Student: An arginine on a loop of the target, a DUF3088 domain-containing protein from Sphingopyxis, stands out at this site, paired with two aspartates of the starting antibody Fv.

Target: MCMQPMLYLLKPADEDPPVVCPESALVEGLLVYYPAILDAVGVKRIGFARPRPDLVAALGEAYQGAPVLHFPKGAETPADAEATPEGERFLAGPDAIASYFASLGLAGRLAS

Starting Fv: VH: EVQLVESGGGLVQPGGSLRLSCAASGFYVSALTMSWVRQAPGKGLEWVATIEAGSGNTYYLDSVKGRFTISRDSSKNTLYLQMNSLRAEDTAVYYCAPEQDGAFDYWGQGTLVTVSS VL: DIQMTQSPSSLSASVGDRVTITCKASQNVKDKLAWYQQKPGKAPKTLIYLASFLFTGVPSRFSGSGSGTDFTLTISSLQPEDFATYFCLQNDGKVATFGQGTKVEIK

Backbone model:
């Protein structure tokens, strides 16, 4: 039994008016269009403001960007996955994440 | 954890060249958008160049275009600024910094470049 | 090119004063604006990112507001450690422009 990749998305900031991460919102839209993605990945919706403790714990303090898809250790990763010095593997940003989902047949490709 | 160490500064004559280095630890320079920022003595901060994460697309301050080149070496985890045809107005402390959410959160100590005859 | 005009270029203030520094962009930069504090001989420190978000460890007397072209940094009650130079920065991940700075001096 392999652990699933974890998708990190930013919740809207608790401001007046709220602040939304457009890249996280894009990926949220993919989950709405293609709910089968949720069978292949876990999802953590994390606070908008830094620090982002769950990302720091997963990837280290330098990699607090979202959206991000974090692969479990030993998992097969796409060729374009980034690495941390501690050996964690991840995809950053909606383009890389959407392309990965499309490569698995889980979503359509993003229009350019 | 995150550390940035700039080096390669020094005294150089106008028209000369220098290459600045920024050795990073705690992250890989290819995974983050990286910039050089400079500050002339007694003056404000001035952005110089950016190299984008992943793609490696580069952008430059107009006054340095064609003279300066930002690059990175993933095997050495090091960011570079090659500075050619140096001028007196390039005299500054040069910092490297990664970008997140439109801000530079981590800065090195800087390296001083003095262009003087 | 985006120009950032910071006002005032310097000010004198006393401990306890409310200080306001403004930054105007030559075109719409949305909320992609940061504020920095710099003391002599030191690298700048982030105070505010995305116009209004306090950076980790920054005291709550600092606040940022604005969007689009007009931005404000406010220090609600100036402390002795706040005498420094302040810069705004617009940065779209490609090109970036600093304001010219505002020196805050003790009266």
């Amino acid at each position: 039994m392999c652990m699933q990749p974890m998708l990190y998305l930013l919740k809207p900031a608790d401001e007046d008016p709220p602040v939304v991460c457009p890249e996280s919102a894009l990926v949220e839209g993919l989950l709405v269009y293609y709910p089968a993605i949720l069978d292949a990945v876990g999802v953590k919706r994390i606070g908008f403001a830094r620090p982002r403790p769950d990302l720091v714990a997963a990837l280290g303090e330098a990699y607090q960007g979202a959206p991000v898809l974090h692969f479990p250790k030993g998992a097969e990763t796409p060729a374009d996955a980034e690495a941390t010095p501690e050996g964690e593997r991840f995809l950053a940003g909606p383009d890389a994440i959407a392309s990965y989902f499309a490569s698995l047949g889980l979503a359509g490709r993003l229009a350019s | 954890e995150v550390q940035l160490v700039e080096s390669g500064g020094g005294l150089v004559q106008p028209g000369g060249s220098l290459r600045l280095s920024c050795a990073a630890s705690g992250f890989y320079v290819s995974a983050l958008t990286m910039s050089w920022v400079r500050q002339a003595p007694g003056k404000g901060l001035e952005w110089v160049a950016t190299i984008e994460a992943g793609s490696g697309n580069t952008y430059y301050l107009d006054s340095v275009k064609g003279r300066f080149t930002i690059s990175r070496d993933s095997s050495k985890n090091t960011l570079y600024l090659q500075m050619n045809s140096l001028r007196a107005e390039d005299t500054a402390v040069y910092y490297c910094a990664p970008e997140q959410d439109g801000a530079f959160d981590y800065w090195g100590q800087g390296t001083l470049v003095t262009v003087s005859s | 090119d985006i120009q950032m005009t910071q006002s005032p270029s310097s000010l004198s203030a006393s401990v306890g004063d409310r200080v306001t520094i403004t930054c105007k962009a030559s075109q719409n930069v949305k909320d992609k604006l940061a504020w920095y504090q710099q003391k002599p001989g030191k690298a700048p420190k982030t105070l505010i990112y995305l116009a209004s978000f306090l950076f980790t460890g920054v005291p709550s007397r600092f606040s940022g507001s604005g969007s689009g072209t007009d931005f404000t940094l406010t220090i609600s009650s100036l402390q002795p450690e706040d005498f420094a130079t302040y810069f705004c920065l617009q940065n779209d991940g490609k090109v970036a422009t600093f304001g010219q700075g505002t020196k805050v001096e003790i009266k």

Tutor: That is R50. All structures and binding outcomes here are computed, not measured. Numbering runs sequentially along each chain; H: and L: mark the antibody's heavy and light chains, and unprefixed residues are the target's.

Student: In the first step, do L:D31E and L:F53M sacrifice binding strength?

Tutor: Yes, predicted strength falls. In CDR-L2, L:F53 lies against A13, E15, V19, F48 and A49; methionine keeps all but V19. In CDR-L1, L:D31 grazes V19, while glutamate finds no steady partner. Leaving that hydrophobic residue uncovered may be the cost, despite a new hydrogen bond from H:Q100 to R50.

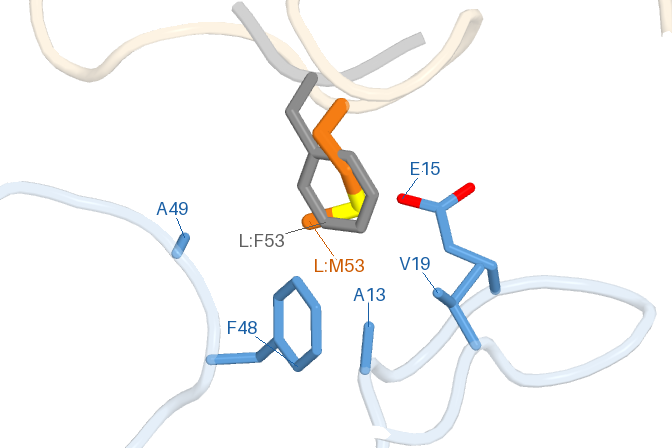
L:F53M near A13, E15, V19, F48 and A49, with the old side chain gray, the new one orange and target residues blue. Each close-up shows one of several predicted models, with close polar atoms joined by dashes; only those that persist from model to model count as bonds in the text.

Student: What would you expect from H:D105Q, L:Y49W and L:F53N?

Tutor: Probably much weaker binding, with no reliable pose. H:D105 in CDR-H3 forms a salt bridge with R50, and framework residue L:Y49 hydrogen-bonds to its backbone. The mutations remove that charge and hydroxyl and make L:53 polar; any could be responsible.

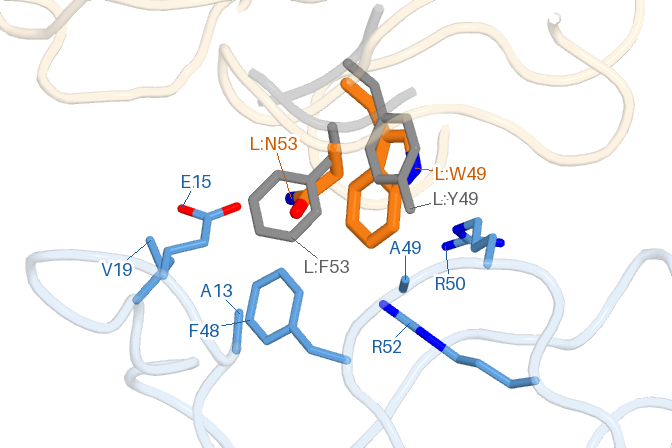
L:F53N and L:Y49W near V19, F48, A49, R50 and R52.

Student: Do H:L32Y, H:Y106S and L:T56I strengthen or weaken the complex?

Tutor: They weaken it greatly in the prediction, leaving the pose uncertain. The original residues only brush the target: H:L32 in CDR-H1 at A62 and Y63, H:Y106 in CDR-H3 at E61, and L:T56 in CDR-L2 at R50 and P51. Such light contacts don't explain the loss.

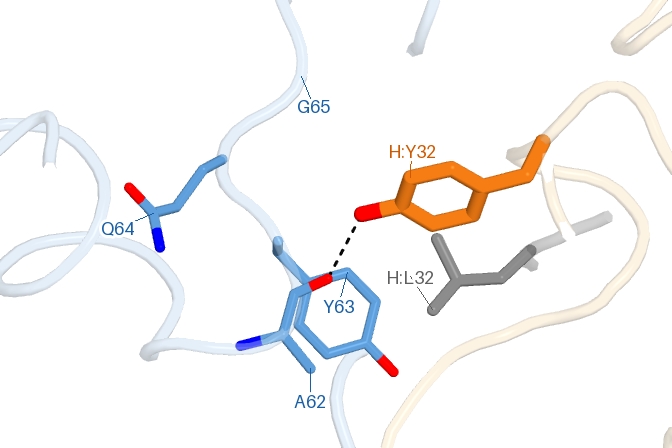
H:L32Y near A62, Y63, Q64 and G65.

Student: Identify the impact of H:Y28L, H:D105Q and H:Y106R.

Tutor: Predicted strength decreases sharply, and no dependable pose emerges. H:Y28 in CDR-H1 rests on A83, T84 and P85, its backbone bonded to Y63. Its ring goes, while CDR-H3 loses an acid and gains a positive charge, perhaps unwelcome near R50. The effects can't be separated.

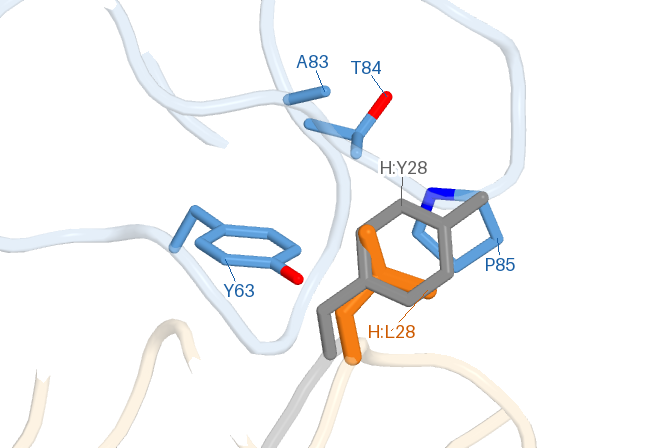
H:Y28L near Y63, A83, T84 and P85.

Student: Describe how the H:A31N, H:D101Y, L:F53Y variant binds compared with the running best.

Tutor: Far more weakly, by prediction, with no trustworthy placement. H:D101 in CDR-H3 forms salt bridges with R50 and R52, which tyrosine cannot replace. That is a plausible cause, but the small H:A31 against Y63 also grows, and L:F53 gains a hydroxyl.

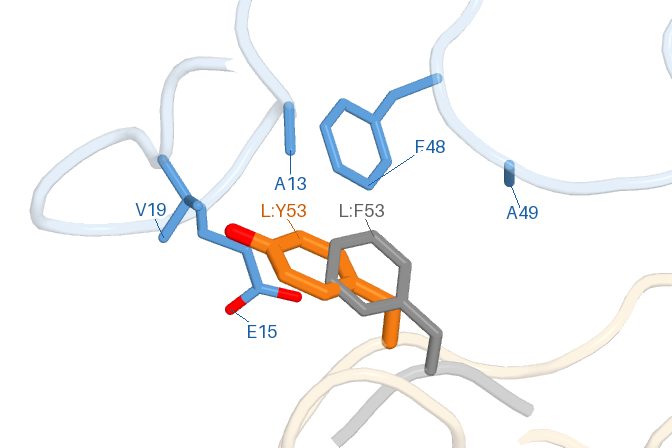
L:F53Y near A13, E15, V19, F48 and A49.

Student: Is L:F53V alone predicted to be an improvement?

Tutor: No, roughly equal, so the start remains the running best. Valine gives up A13 and E15 but holds V19, F48 and A49, suggesting these are the heart of the patch. Elsewhere H:A31 leaves Y63, while H:Y106 engages E61 and Q64 and L:Y49 bonds to the F48 backbone, possibly compensating.

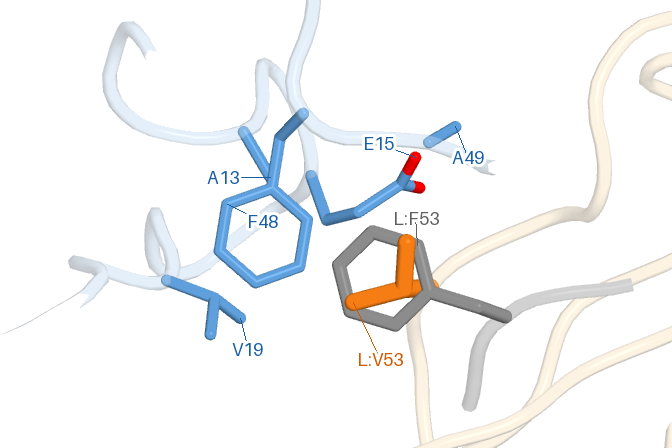
L:F53V near A13, E15, V19, F48 and A49.

Student: Does H:L32Y by itself sacrifice strength?

Tutor: Yes, a great deal in the model, and the pose becomes unreliable. This mutation could therefore account for the third step's loss. Leucine hardly touches A62 and Y63, so I infer that tyrosine crowds that loop or reshapes CDR-H1.

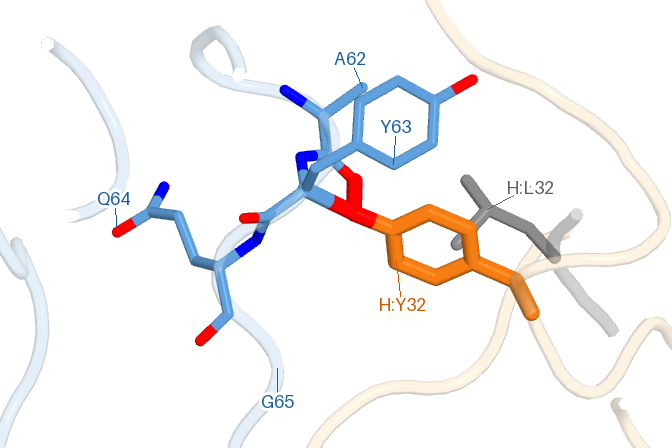
H:L32Y near A62, Y63, Q64 and G65.

Student: What should H:G26W, H:F27V and H:A103Y do to binding?

Tutor: Probably weaken it severely; no convincing pose is found. In CDR-H1, H:F27 packs against A62 and Y63, and valine offers less surface. Meanwhile, large rings replace tiny residues that skim the target, H:G26 by A62, Y63 and P85 and H:A103 by R50. Lost packing and crowding are both plausible.

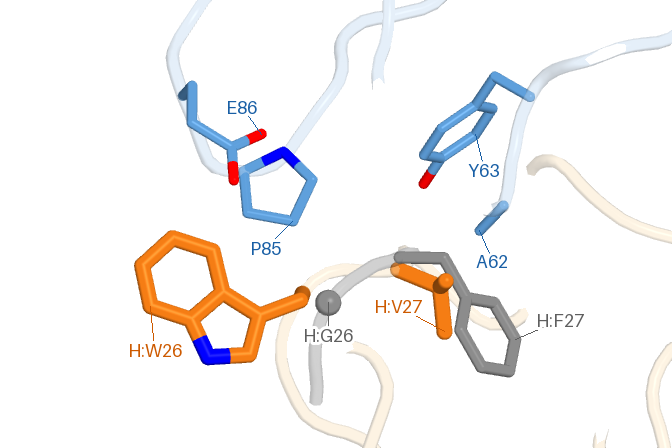
H:G26W and H:F27V near A62, Y63, P85 and E86.

Student: Do H:F27Y, H:Q100T and L:F55L strengthen or weaken the complex?

Tutor: They are predicted to weaken it, and the pose is in doubt. H:Q100 in CDR-H3 hydrogen-bonds to the A62 backbone, which threonine may be too short to reach. But the ring on A62 and Y63 also gains a hydroxyl, and L:F55, at the fringe of R50, shrinks.

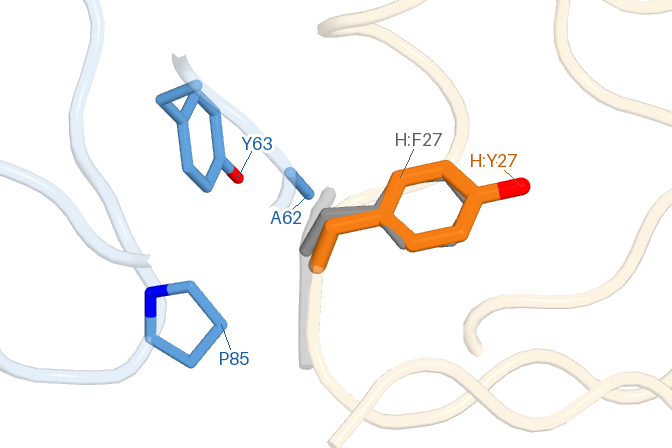
H:F27Y near A62, Y63 and P85.

Student: What is the impact of H:Y28F?

Tutor: Predicted strength is essentially unaffected, and the mutation isn't kept. Phenylalanine retains the backbone bond to Y63 and the packing on A83, T84 and P85, so the hydroxyl appears dispensable.

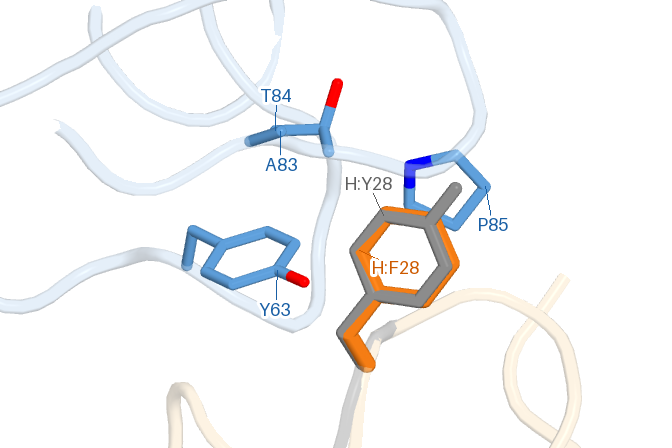
H:Y28F near Y63, A83, T84 and P85.

Student: How does the L:Y49H variant compare with the running best?

Tutor: It is expected to bind more weakly. Histidine rests against R50 but loses tyrosine's hydrogen bond to its backbone, probably for lack of reach. A new bond from H:Q100 to the G65 backbone apparently doesn't make up for it.

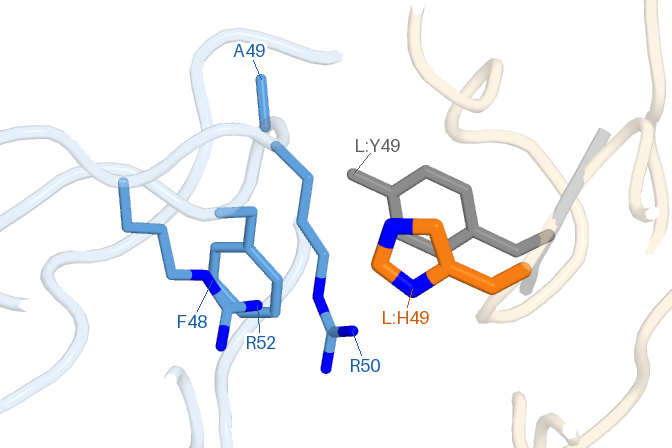
L:Y49H near F48, A49, R50 and R52.

Student: Is H:Y28W a predicted improvement?

Tutor: No, a step backward. Tryptophan keeps the Y63 bond and the packing on T84 and P85, trading packing on A83 for hydrogen bonds to the A83 and T84 backbone. The contacts don't explain the decline, though the broad, rigid ring may fit awkwardly.

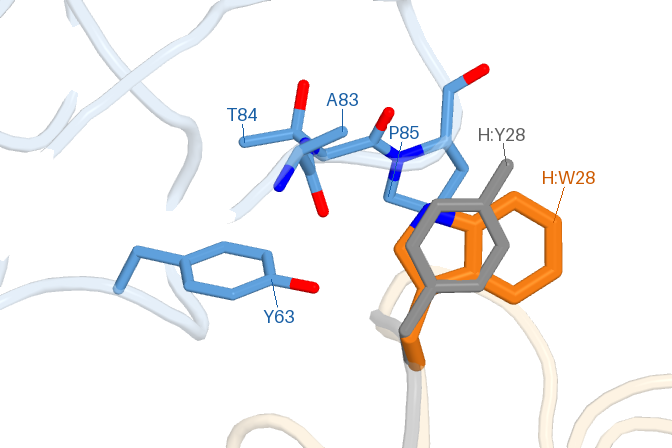
H:Y28W near Y63, A83, T84 and P85.

Student: Does H:G54K sacrifice strength?

Tutor: No, predicted strength improves, making this the running best. Glycine in CDR-H2 has no steady contact, whereas lysine reaches E82 on a target strand and forms a salt bridge, the likely source of the gain. H:Q100 also picks up a hydrogen bond to R50.

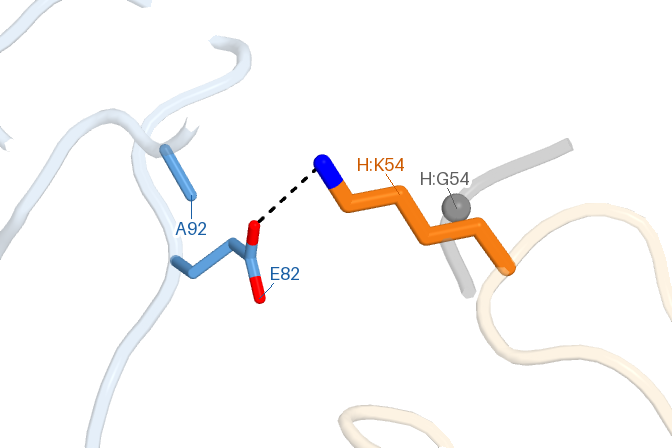
H:G54K near E82 and A92.

Student: What would you expect from adding H:G26R and H:D105F?

Tutor: Probably stronger binding, so both carry forward. Arginine turns a glancing position into packing and a salt bridge with E86. Phenylalanine exchanges the R50 salt bridge for packing, and aromatic rings often suit arginine's flat end. H:Y106 gains a hydrogen bond to E61, while H:V2 loses its bond to E61 and H:Q100 its bond to R50. Neither mutation can take sole credit.

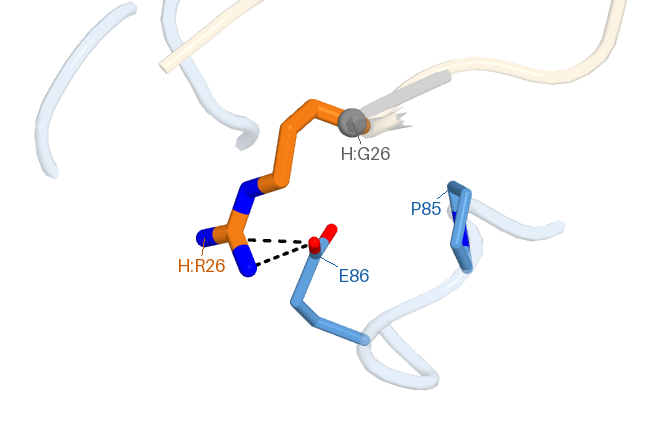
H:G26R near P85 and E86.

Student: Does H:Y28R strengthen or weaken that complex?

Tutor: It strengthens it in the prediction and joins the running best. Arginine keeps the backbone bond to Y63 and packs on P85, but releases A83 and T84. No new contact explains the gain; a flexible, positive side chain may suit the neighbourhood of E82 and E86.

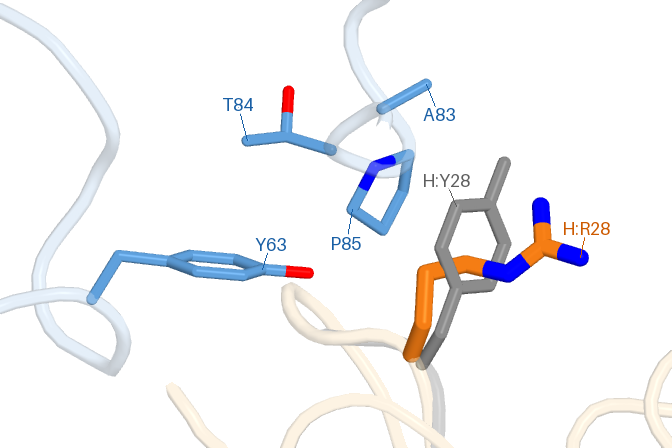
H:Y28R near Y63, A83, T84 and P85.

Student: Identify the impact of H:A31S, L:V29I and L:D31L.

Tutor: Predicted strength increases, and all three are kept. Serine stays against Y63 and adds a hydrogen bond to E82, on which H:K54 now packs. Leucine settles on V19, a better chemical match than aspartate. L:29 in CDR-L1 has no steady contact before or after. The new contacts may both help, but neither is isolated.

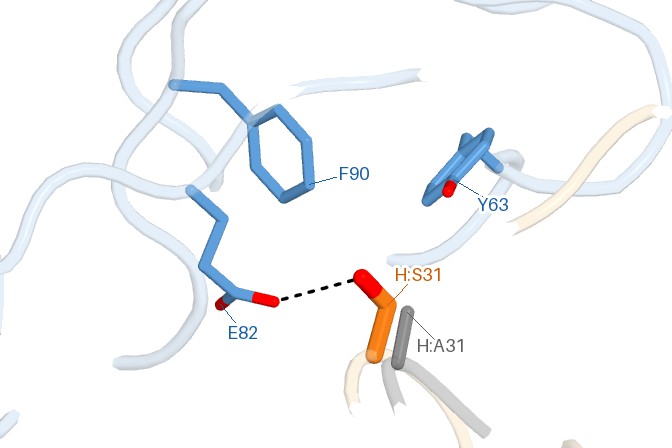
H:A31S near Y63, E82 and F90.

Student: How does the H:R26Y, H:F27A variant bind compared with the running best?

Tutor: More weakly, according to the model. By now H:R26 only skims E86 and nearby residues, as tyrosine does too. Alanine loses the ring's packing on A62 and Y63, the likelier cause, although a positive charge also goes. H:V2 slips off E61, while H:R28 gains T84.

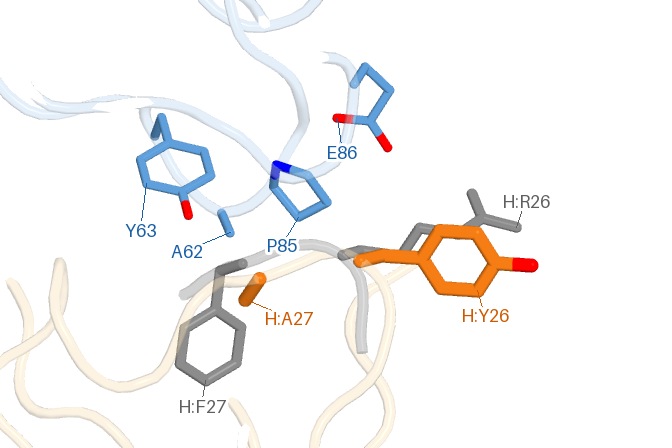
H:R26Y and H:F27A near A62, Y63, P85 and E86.

Student: Which design comes out best overall?

Tutor: The one carrying H:G26R, H:Y28R, H:A31S, H:G54K, H:D105F, L:V29I and L:D31L. It is predicted to bind far better than the start, with a confidently modelled interface.

Its sequence: VH: EVQLVESGGGLVQPGGSLRLSCAASRFRVSSLTMSWVRQAPGKGLEWVATIEAKSGNTYYLDSVKGRFTISRDSSKNTLYLQMNSLRAEDTAVYYCAPEQDGAFFYWGQGTLVTVSS VL: DIQMTQSPSSLSASVGDRVTITCKASQNIKLKLAWYQQKPGKAPKTLIYLASFLFTGVPSRFSGSGSGTDFTLTISSLQPEDFATYFCLQNDGKVATFGQGTKVEIK

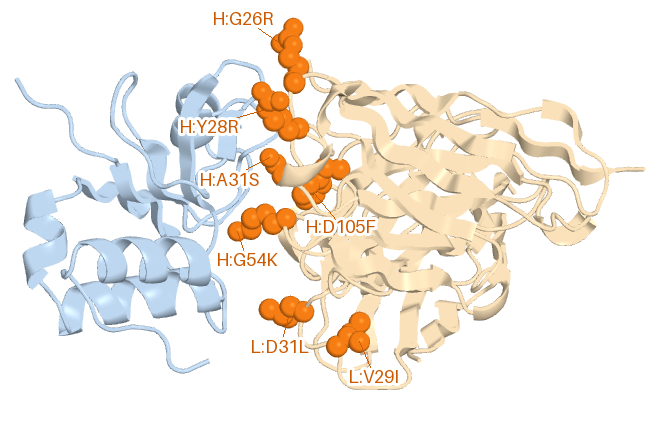
The whole final complex, with the target pale blue, the binder pale orange and side chains that differ from the start as orange spheres.

Student: What does this target want from a binder?

Tutor: Around R50, the predictions favor an acid at H:101, which also reaches R52, and tyrosine at L:49 for the backbone bond. H:105 can offer an aromatic ring instead of a second acid. The patch of V19, F48 and A49 suits nonpolar side chains: phenylalanine or valine at L:53, and leucine at L:50 and L:31.

At A62 and Y63, they favor keeping H:F27, H:Q100 and the backbone bond from H:28. Toward E82 and E86, they favor positive or hydrogen-bonding residues: H:K54, H:R28 and, with less direct evidence, H:S31 and H:R26. The salt bridges from H:K54 and H:R26 don't persist in the final model, where H:K54 packs on E82 and bonds to the A92 backbone, so general charge matching may matter more than any fixed pair.

The clearest things to avoid are tyrosine at H:32, tryptophan at H:28 and histidine at L:49. Replacing H:F27 or H:D101 also looks risky, though those mutations only ever appear alongside others.